# A nanobody against a PurM-like N-terminal domain

The chemical problem at this site was one of mixed charge. On the target, a PurM-like N-terminal domain-containing protein from Bilateria, acidic and basic side chains sat close together beside a small hydrophobic patch, and a binder had to accommodate all three. All structures and binding outcomes here were computed, and none was measured.

Target sequence: MPRIGIGMDSCVIPLRHGGLSLVQTTDFFYPLVDDPYMMGRIACANVLSDLYAMGITECDNMLMLLSVSQRMTEKERDKVVPLMIRGFKDAAEEGGTSVTGGQTVVNPWIIIGGVATVVCQPNEFIM

Starting nanobody: QVQLQESGGGLVQPGGSLRLSCAASGTLANIYLIGWYRQAPGKERELVASIFSDGDTYYAESVEGRFTISRDNVKNTLYLQMNSLKPEDTAMYYCRDDITGSWGQGTQVTVSS

Structure prediction before any mutation:
């Protein structure tokens, strides 16, 4: 079964059963706005847009990836991180999906992104 | 990105006061967390004070009680009021948007007798 998607933002994997395909995309971003809640929402929307660009309107789940800044104090992280996570989760729910997992790490920069996954029929996407 | 420009630095005697300003090119009210940092010669840049958009603040132990951070969202300006200045407060002072990581260019504060 050939894999499709190398050199693209998304991958397509034909499944062994049912004539279905798994479509998965990932992306991440430096902060585009100064508001952590809105940054979470924007990051989620941007990850989902990779599915939308393939003509896919459904998403089965998302994973969230978050890097927090090592320059932040514990107090600052305790206020910022929950807002970023809530923004991402809220946007996922408005998009008809949910965040089912993820990971947070500490780095010099804030980075936020995720993975969106859907199982669909081959006639439901465009390459 | 918001651009930041500091001003108000200068030479002051110990025990004196200065008020630093940081002008934001965009809307300061949209910046969730912004702060003042300083870098003395031969030292790493350190956080001095920060302020959340809801007005909650943080101060480094070395400046608490002497420095006051505030923001004026109408004027798009962040302030640092520095009282009871000591020679060890001598440094280049920077404002920083702590969400995006954007820095200003800095303003020099020198405290000497």
């Amino acid at each position: 079964m050939p894999r499709i998607g190398i050199g693209m933002d998304s991958c397509v994997i034909p499944l062994r059963h049912g004539g279905l395909s798994l479509v998965q995309t990932t992306d991440f971003f430096y902060p585009l706005v100064d508001d952590p809640y809105m940054m979470g929402r924007i990051a989620c929307a941007n990850v989902l847009s990779d599915l939308y660009a393939m003509g896919i309107t459904e998403c089965d789940n998302m994973l969230m990836l978050l890097s927090v800044s090592q320059r932040m104090t514990e107090k600052e992280r305790d206020k910022v991180v929950p807002l970023m996570i809530r923004g991402f989760k809220d946007a996922a729910e408005e998009g008809g999906t949910s965040v089912t997992g993820g990971q947070t790490v500490v780095n010099p920069w804030i980075i936020i992104g995720g993975v969106a996954t859907v199982v669909c029929q081959p006639n439901e996407f465009i390459m | 990105q918001v651009q930041l420009q500091e001003s108000g630095g200068g030479l002051v005697q110990p025990g004196g006061s200065l008020r630093l300003s940081c002008a934001a090119s965009g809307t300061l009210a949209n910046i969730y967390l912004i702060g003042w940092y300083r870098q003395a010669p031969g030292k790493e840049r350190e956080l001095v004070a920060s302020i959340f958009s809801d007005g909650d603040t943080y101060y480094a132990e070395s400046v608490e009680g002497r420095f006051t951070i505030s923001r004026d969202n109408v004027k798009n300006t962040l302030y640092l009021q520095m009282n009871s200045l000591k020679p060890e407060d001598t440094a280049m002072y920077y404002c920083r948007d702590d969400i995006t990581g954007s820095w200003g260019q800095g303003t020099q504060v020198t405290v000497s007798s």

Numbering runs sequentially along each chain and follows no antibody scheme.

In the starting model, the binder's CDR2 faced a target helix bearing Lys75, Glu76 and Lys79. CDR1 reached the hydrophobic patch at target Pro36, Val80 and Leu83, while CDR3 lay near Asp34 in a target loop. Each candidate was made from the best design so far, the incumbent, and compared with it.

## CDR2 and the charged helix

Gly55→Asp + Tyr58→Asp in the binder weakened predicted binding. Binder Tyr58 had rested against target Thr73, whereas Gly55 had no lasting contact, and the variant could not be placed with confidence. Losing the ring may have cost packing, or losing glycine may have strained the loop.

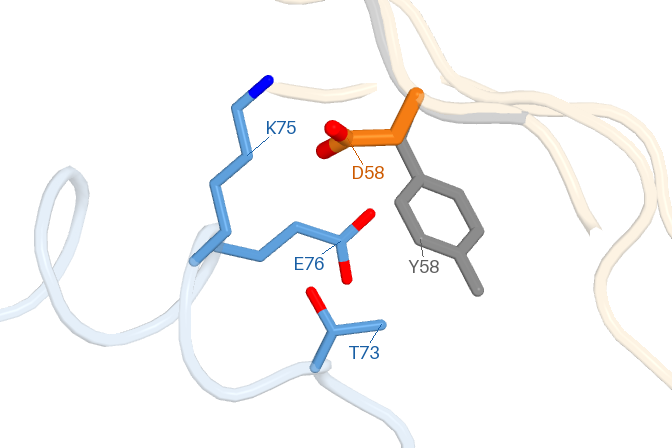
Tyr58→Asp overlaid on the earlier pose near Thr73, Lys75 and Glu76, with the old side chain gray, the new one orange and target residues blue. The close-ups each come from a single predicted structure, whose polar contacts are dashed; the text follows the consensus of the predictions, so the two can differ.

Ile31→Ala + Asp54→Ala + Thr57→Asn probably left the binder holding the target far less tightly. Originally, Ile31 leaned on target Asp34, Asp54 formed a salt bridge with Lys79, and Thr57 made a backbone hydrogen bond to Lys75. No reliable pose emerged. Alanine cannot form that salt bridge, though any of the mutations could have contributed.

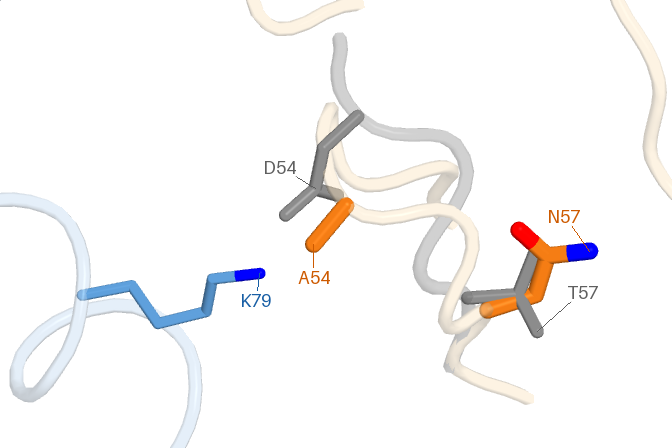
Asp54→Ala and Thr57→Asn overlaid on the earlier pose, with target Lys79.

The Asp54→Tyr variant showed greatly reduced binding in the prediction, and its placement was uncertain. Here position 54 changed alone. Tyrosine put a bulky, neutral ring where a compact carboxylate had met target Lys79, which suggested that this charge pair was an important anchor.

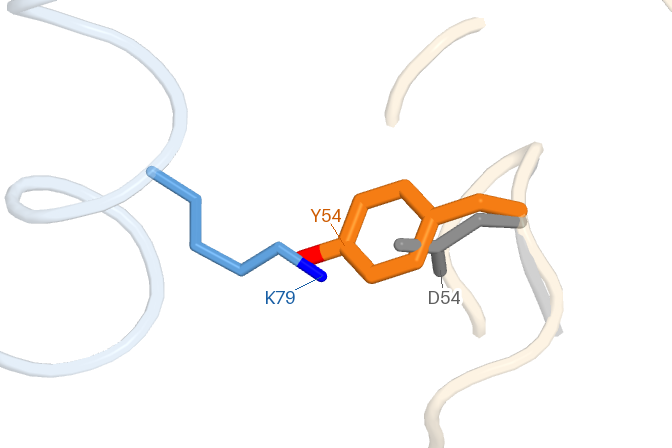
Asp54→Tyr overlaid on the earlier pose beside target Lys79.

## CDR1 and CDR2 along the helix

Computationally, the binder carrying Tyr32→His + Leu33→Lys + Asp56→Gln bound less well than the incumbent. Tyr32 had covered target Pro36, Val80 and Leu83 and shared a main-chain hydrogen bond with Asp34. Leu33 had lain against Glu76, and Asp56 had paired with Lys75 and Lys79. The new lysine might have complemented Glu76, but no dependable pose supported this. A smaller, more polar ring and a lost negative charge were both plausible costs.

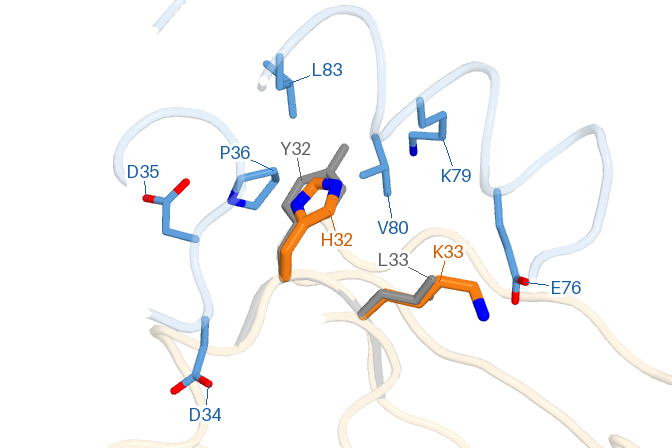
Tyr32→His and Leu33→Lys overlaid on the earlier pose, with target Asp34, Pro36, Glu76, Val80 and Leu83.

Leu33→Ile in the binder weakened modelled binding and left the pose in doubt. The two residues are equally large and similarly hydrophobic, so shape was the likely issue. Isoleucine branches closer to the backbone and may not have reproduced leucine's fit against target Glu76.

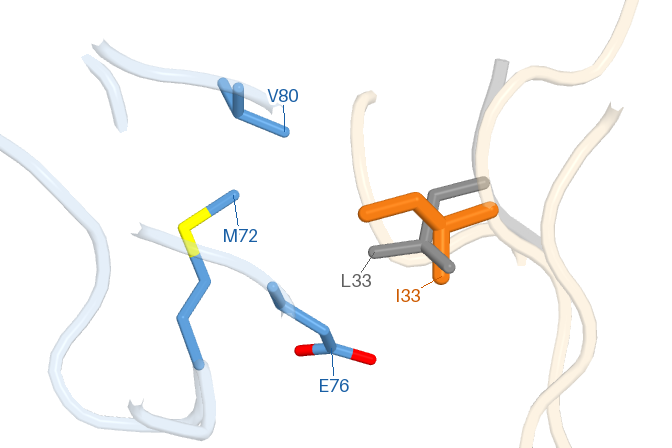
Leu33→Ile with target Met72, Glu76 and Val80.

Asp56→Val probably loosened the binder's hold, and the model found no convincing arrangement. Aspartate had bridged to target Lys75 and Lys79, whereas valine offers their amino groups neither charge nor hydrogen bonds. As with the earlier glutamine, the result was consistent with a need for an acid here.

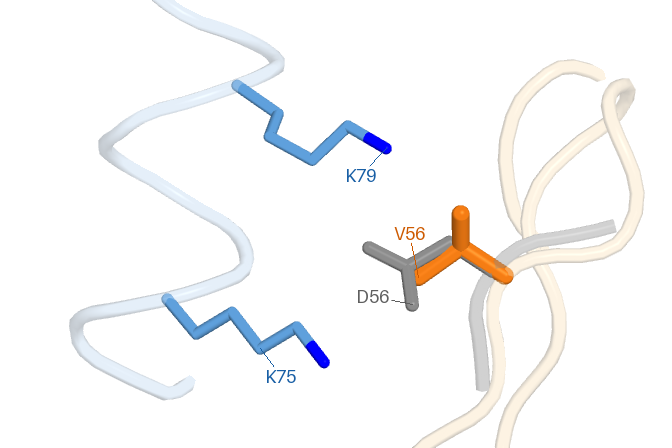
Asp56→Val overlaid on the earlier pose beside target Lys75 and Lys79.

The Tyr32→Met + Phe52→Ser variant showed much poorer predicted binding, without a trustworthy pose. It removed both the ring over the hydrophobic patch and the ring lying along target Glu76 and Lys79. Charged side chains have hydrocarbon stems that phenylalanine can cover and serine is too small to shield. Lost aromatic packing was a reasonable explanation, though its share at each position was unresolved.

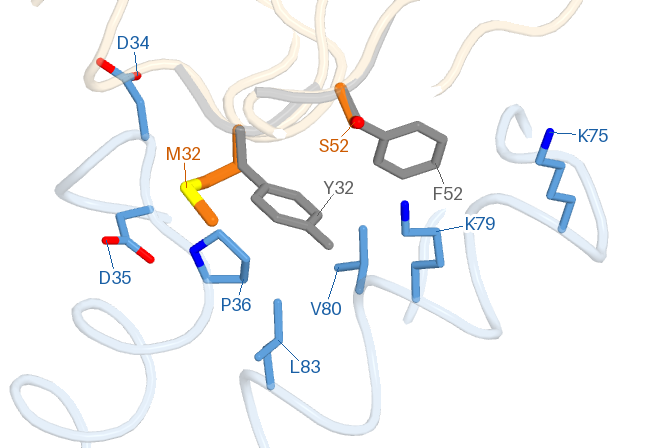
Tyr32→Met and Phe52→Ser overlaid on the earlier pose, with target Pro36, Lys75, Lys79, Val80 and Leu83.

## CDR3 and the neighboring loops

Computationally, the binder carrying Tyr58→Trp + Asp97→Ala bound far better than the incumbent. Trp58 kept the contact with target Thr73, now with a larger ring. Asp97 had sat near the like-charged target Asp34, which Ala97 only grazed. Broader packing, relief of repulsion or both could explain the gain. This design became the incumbent, and both mutations were carried forward.

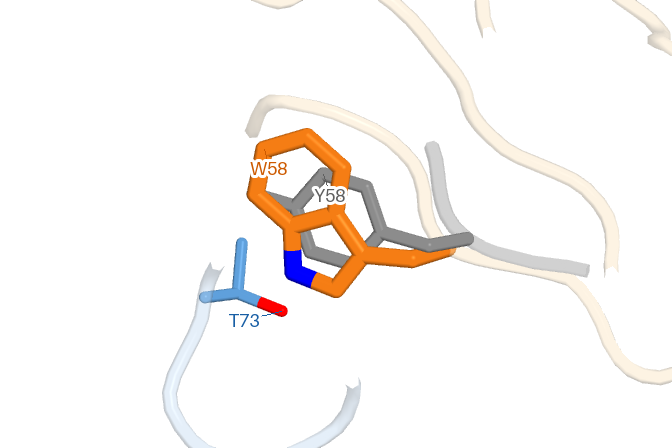
Tyr58→Trp beside target Thr73.

Ser50→Leu + Arg96→Met in the binder sharply weakened predicted binding, and the pose became unreliable. Arg96 had been close to target Arg71, so removing its charge might have offered some relief. However, Ser50 had hydrogen-bonded to target Glu76, and leucine may have crowded that carboxylate while leaving it without a donor. Arg96 could also have had a structural role.

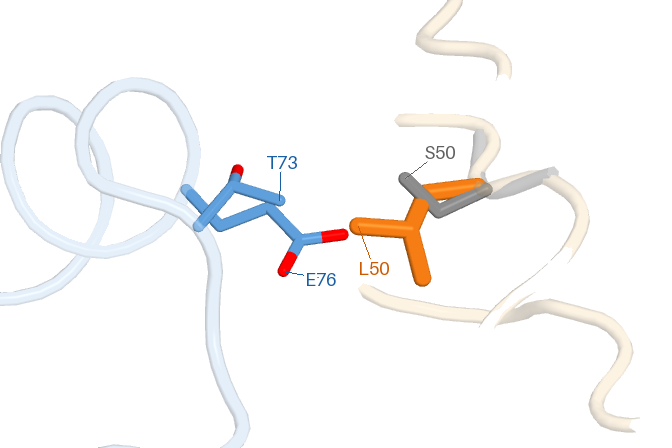
Ser50→Leu overlaid on the earlier pose near target Thr73 and Glu76.

Tyr32→Val + Leu33→Gly + Arg96→Asn probably left the binder gripping far less tightly, with no well-defined complex. Valine has less reach than tyrosine across target Pro36, Val80 and Leu83, and glycine has no side chain to lay against Glu76. Removing the positive charge near target Arg71 did not rescue this apparent loss of packing.

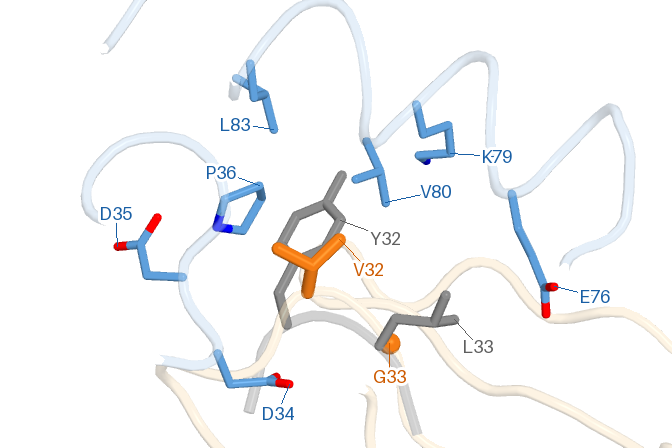
Tyr32→Val and Leu33→Gly overlaid on the earlier pose, with target Pro36, Glu76, Val80 and Leu83.

The Asp54→Ser + Asp56→Trp + Asp98→Glu variant showed a large drop in computed binding and could not be positioned reliably. It gave up the acids paired with target Lys75 and Lys79, yet kept a negative charge at position 98, where aspartate had already been near target Glu76. The lost salt bridges seemed the likeliest cause, given the single mutations at 54 and 56.

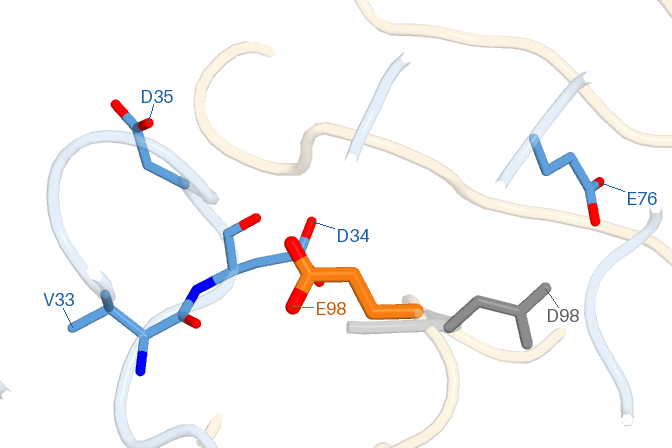
Asp98→Glu overlaid on the earlier pose, with target Val33, Asp34, Asp35 and Glu76.

Computationally, the binder carrying Ile31→Leu + Ser50→Arg + Asp98→Trp bound less well than the incumbent, although its new contacts looked attractive. Leu31 still touched target Asp34, and Arg50 replaced serine's hydrogen bond to Glu76 with a salt bridge and packing. Trp98 shed the repulsion with Glu76, made a backbone hydrogen bond to Asp34, and reached Pro36, Met39, Met72, Val80, Met84 and Ile110. Binder Arg96 also left the vicinity of target Arg71.

Meanwhile, binder Ile99 gained target Met39 but lost Pro31 and Val80. Tryptophan may have displaced its neighbor, but the contacts did not clearly explain the decline.

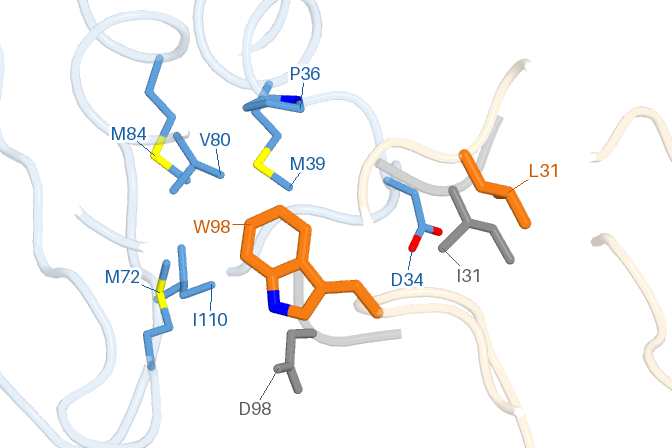
Asp98→Trp and Ile31→Leu, with target Asp34, Pro36, Met39, Met72, Val80, Met84 and Ile110.

## The acidic loop and the hydrophobic patch

Asn30→Ala in the binder strengthened predicted binding. Both side chains merely brushed target Asp34 and Asp35, so the contacts offered no explanation. Ala30 joined Trp58 and Ala97 in the new incumbent.

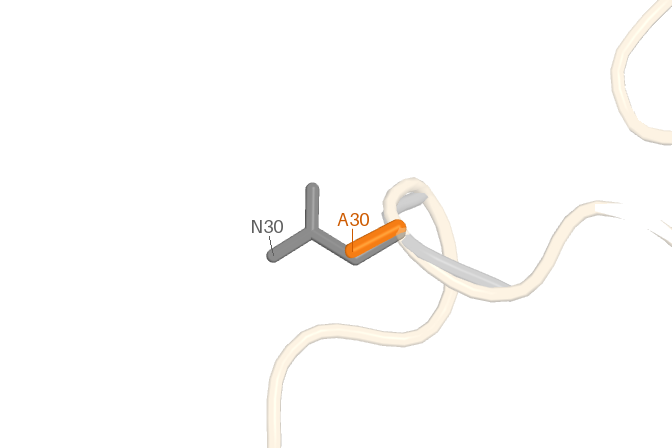
Asn30→Ala, with no target residue near enough to be drawn.

Ala30→Asn + Asp98→Lys + Ile99→Leu probably left the binder holding the target more tightly. Restored Asn30 remained peripheral. Where Asp98 had faced the like charge of target Glu76, Lys98 packed against it and formed a salt bridge. Leu99 kept Asp34 and Val80, gave up Pro31, and added Pro36 and Met39, while binder Phe52 picked up target Lys75.

Turning repulsion into attraction and covering more of the hydrophobic patch were both plausible benefits, though neither was tested alone. This candidate became the incumbent.

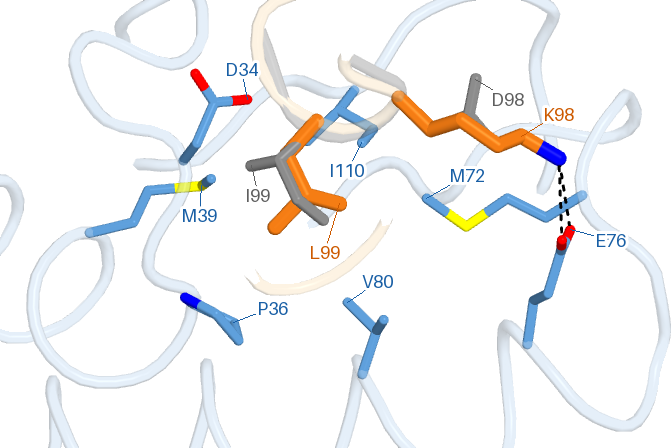
Ile99→Leu and Asp98→Lys, with target Asp34, Pro36, Met39, Glu76 and Val80.

## The aromatic rings at positions 32 and 52

The Tyr32→Phe + Phe52→Tyr variant showed reduced binding in the model. Phe32 preserved tyrosine's contacts and added target Lys79, Tyr52 still lay along Lys75, Glu76 and Lys79, and binder Asn30 gained a main-chain hydrogen bond with target Asp35. The losses were elsewhere in CDR2: Ser50 no longer bonded to Glu76, Thr57 lost its bond to Lys75, and Trp58 left Thr73.

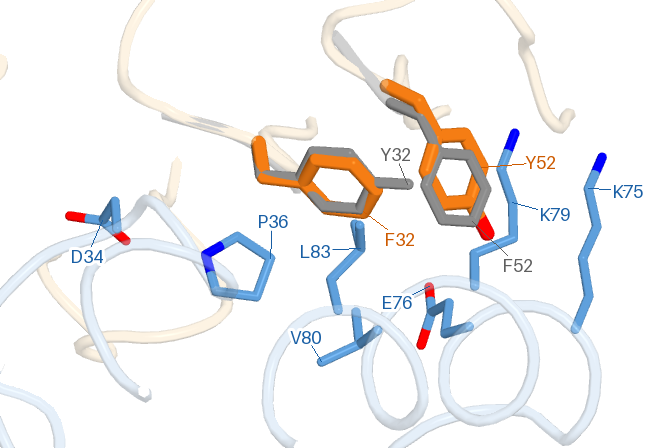
Tyr32→Phe and Phe52→Tyr, with target Asp34, Pro36, Lys75, Glu76, Lys79, Val80 and Leu83.

Computationally, the binder carrying Phe52→Tyr alone also compared unfavorably with the incumbent. The ring kept its partners, but Ser50 again lost target Glu76 and Trp58 lost Thr73. The added hydroxyl was therefore enough to disturb neighboring contacts in the model, perhaps by shifting CDR2. The effect of Phe32 by itself remained unknown.

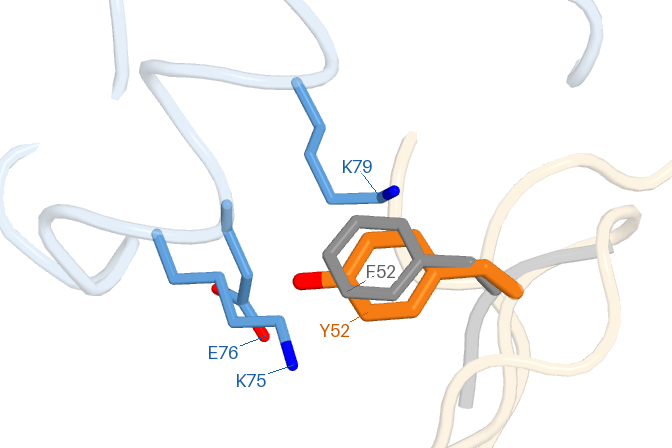
Phe52→Tyr with target Lys75, Glu76 and Lys79.

## The resulting interface

The best design overall carried Tyr58→Trp + Asp97→Ala + Asp98→Lys + Ile99→Leu, with position 30 back at asparagine. Its predicted binding was far better than the starting nanobody's, and its interface was modelled with confidence.

Final nanobody: QVQLQESGGGLVQPGGSLRLSCAASGTLANIYLIGWYRQAPGKERELVASIFSDGDTWYAESVEGRFTISRDNVKNTLYLQMNSLKPEDTAMYYCRAKLTGSWGQGTQVTVSS

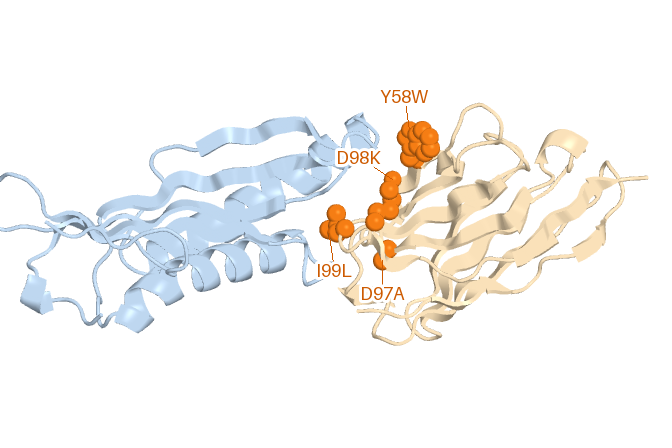
The whole final complex, with the target pale blue, the binder pale orange and side chains that differ from the start as orange spheres.

On the charged helix, the predictions favored aspartates at binder positions 54 and 56 for target Lys75 and Lys79, with Ser50 and Lys98 meeting Glu76. Leu33 and Phe52 supplied packing along that helix, and Trp58 covered Thr73. The hydrophobic patch suited an aromatic ring at 32 and leucine at 99, while Ile31, the Tyr32 backbone and Thr100 held target Asp34. The preferences at 58 and 97–99 rested on combined mutations and were less firmly established.

The predictions argued against neutralizing the CDR2 acids, keeping CDR3 acids near target Asp34 and Glu76, or shrinking the aromatic rings. Even isoleucine at 33 and tyrosine at 52 were disfavored, which suggested that this surface needs closely matched shape as well as complementary charge.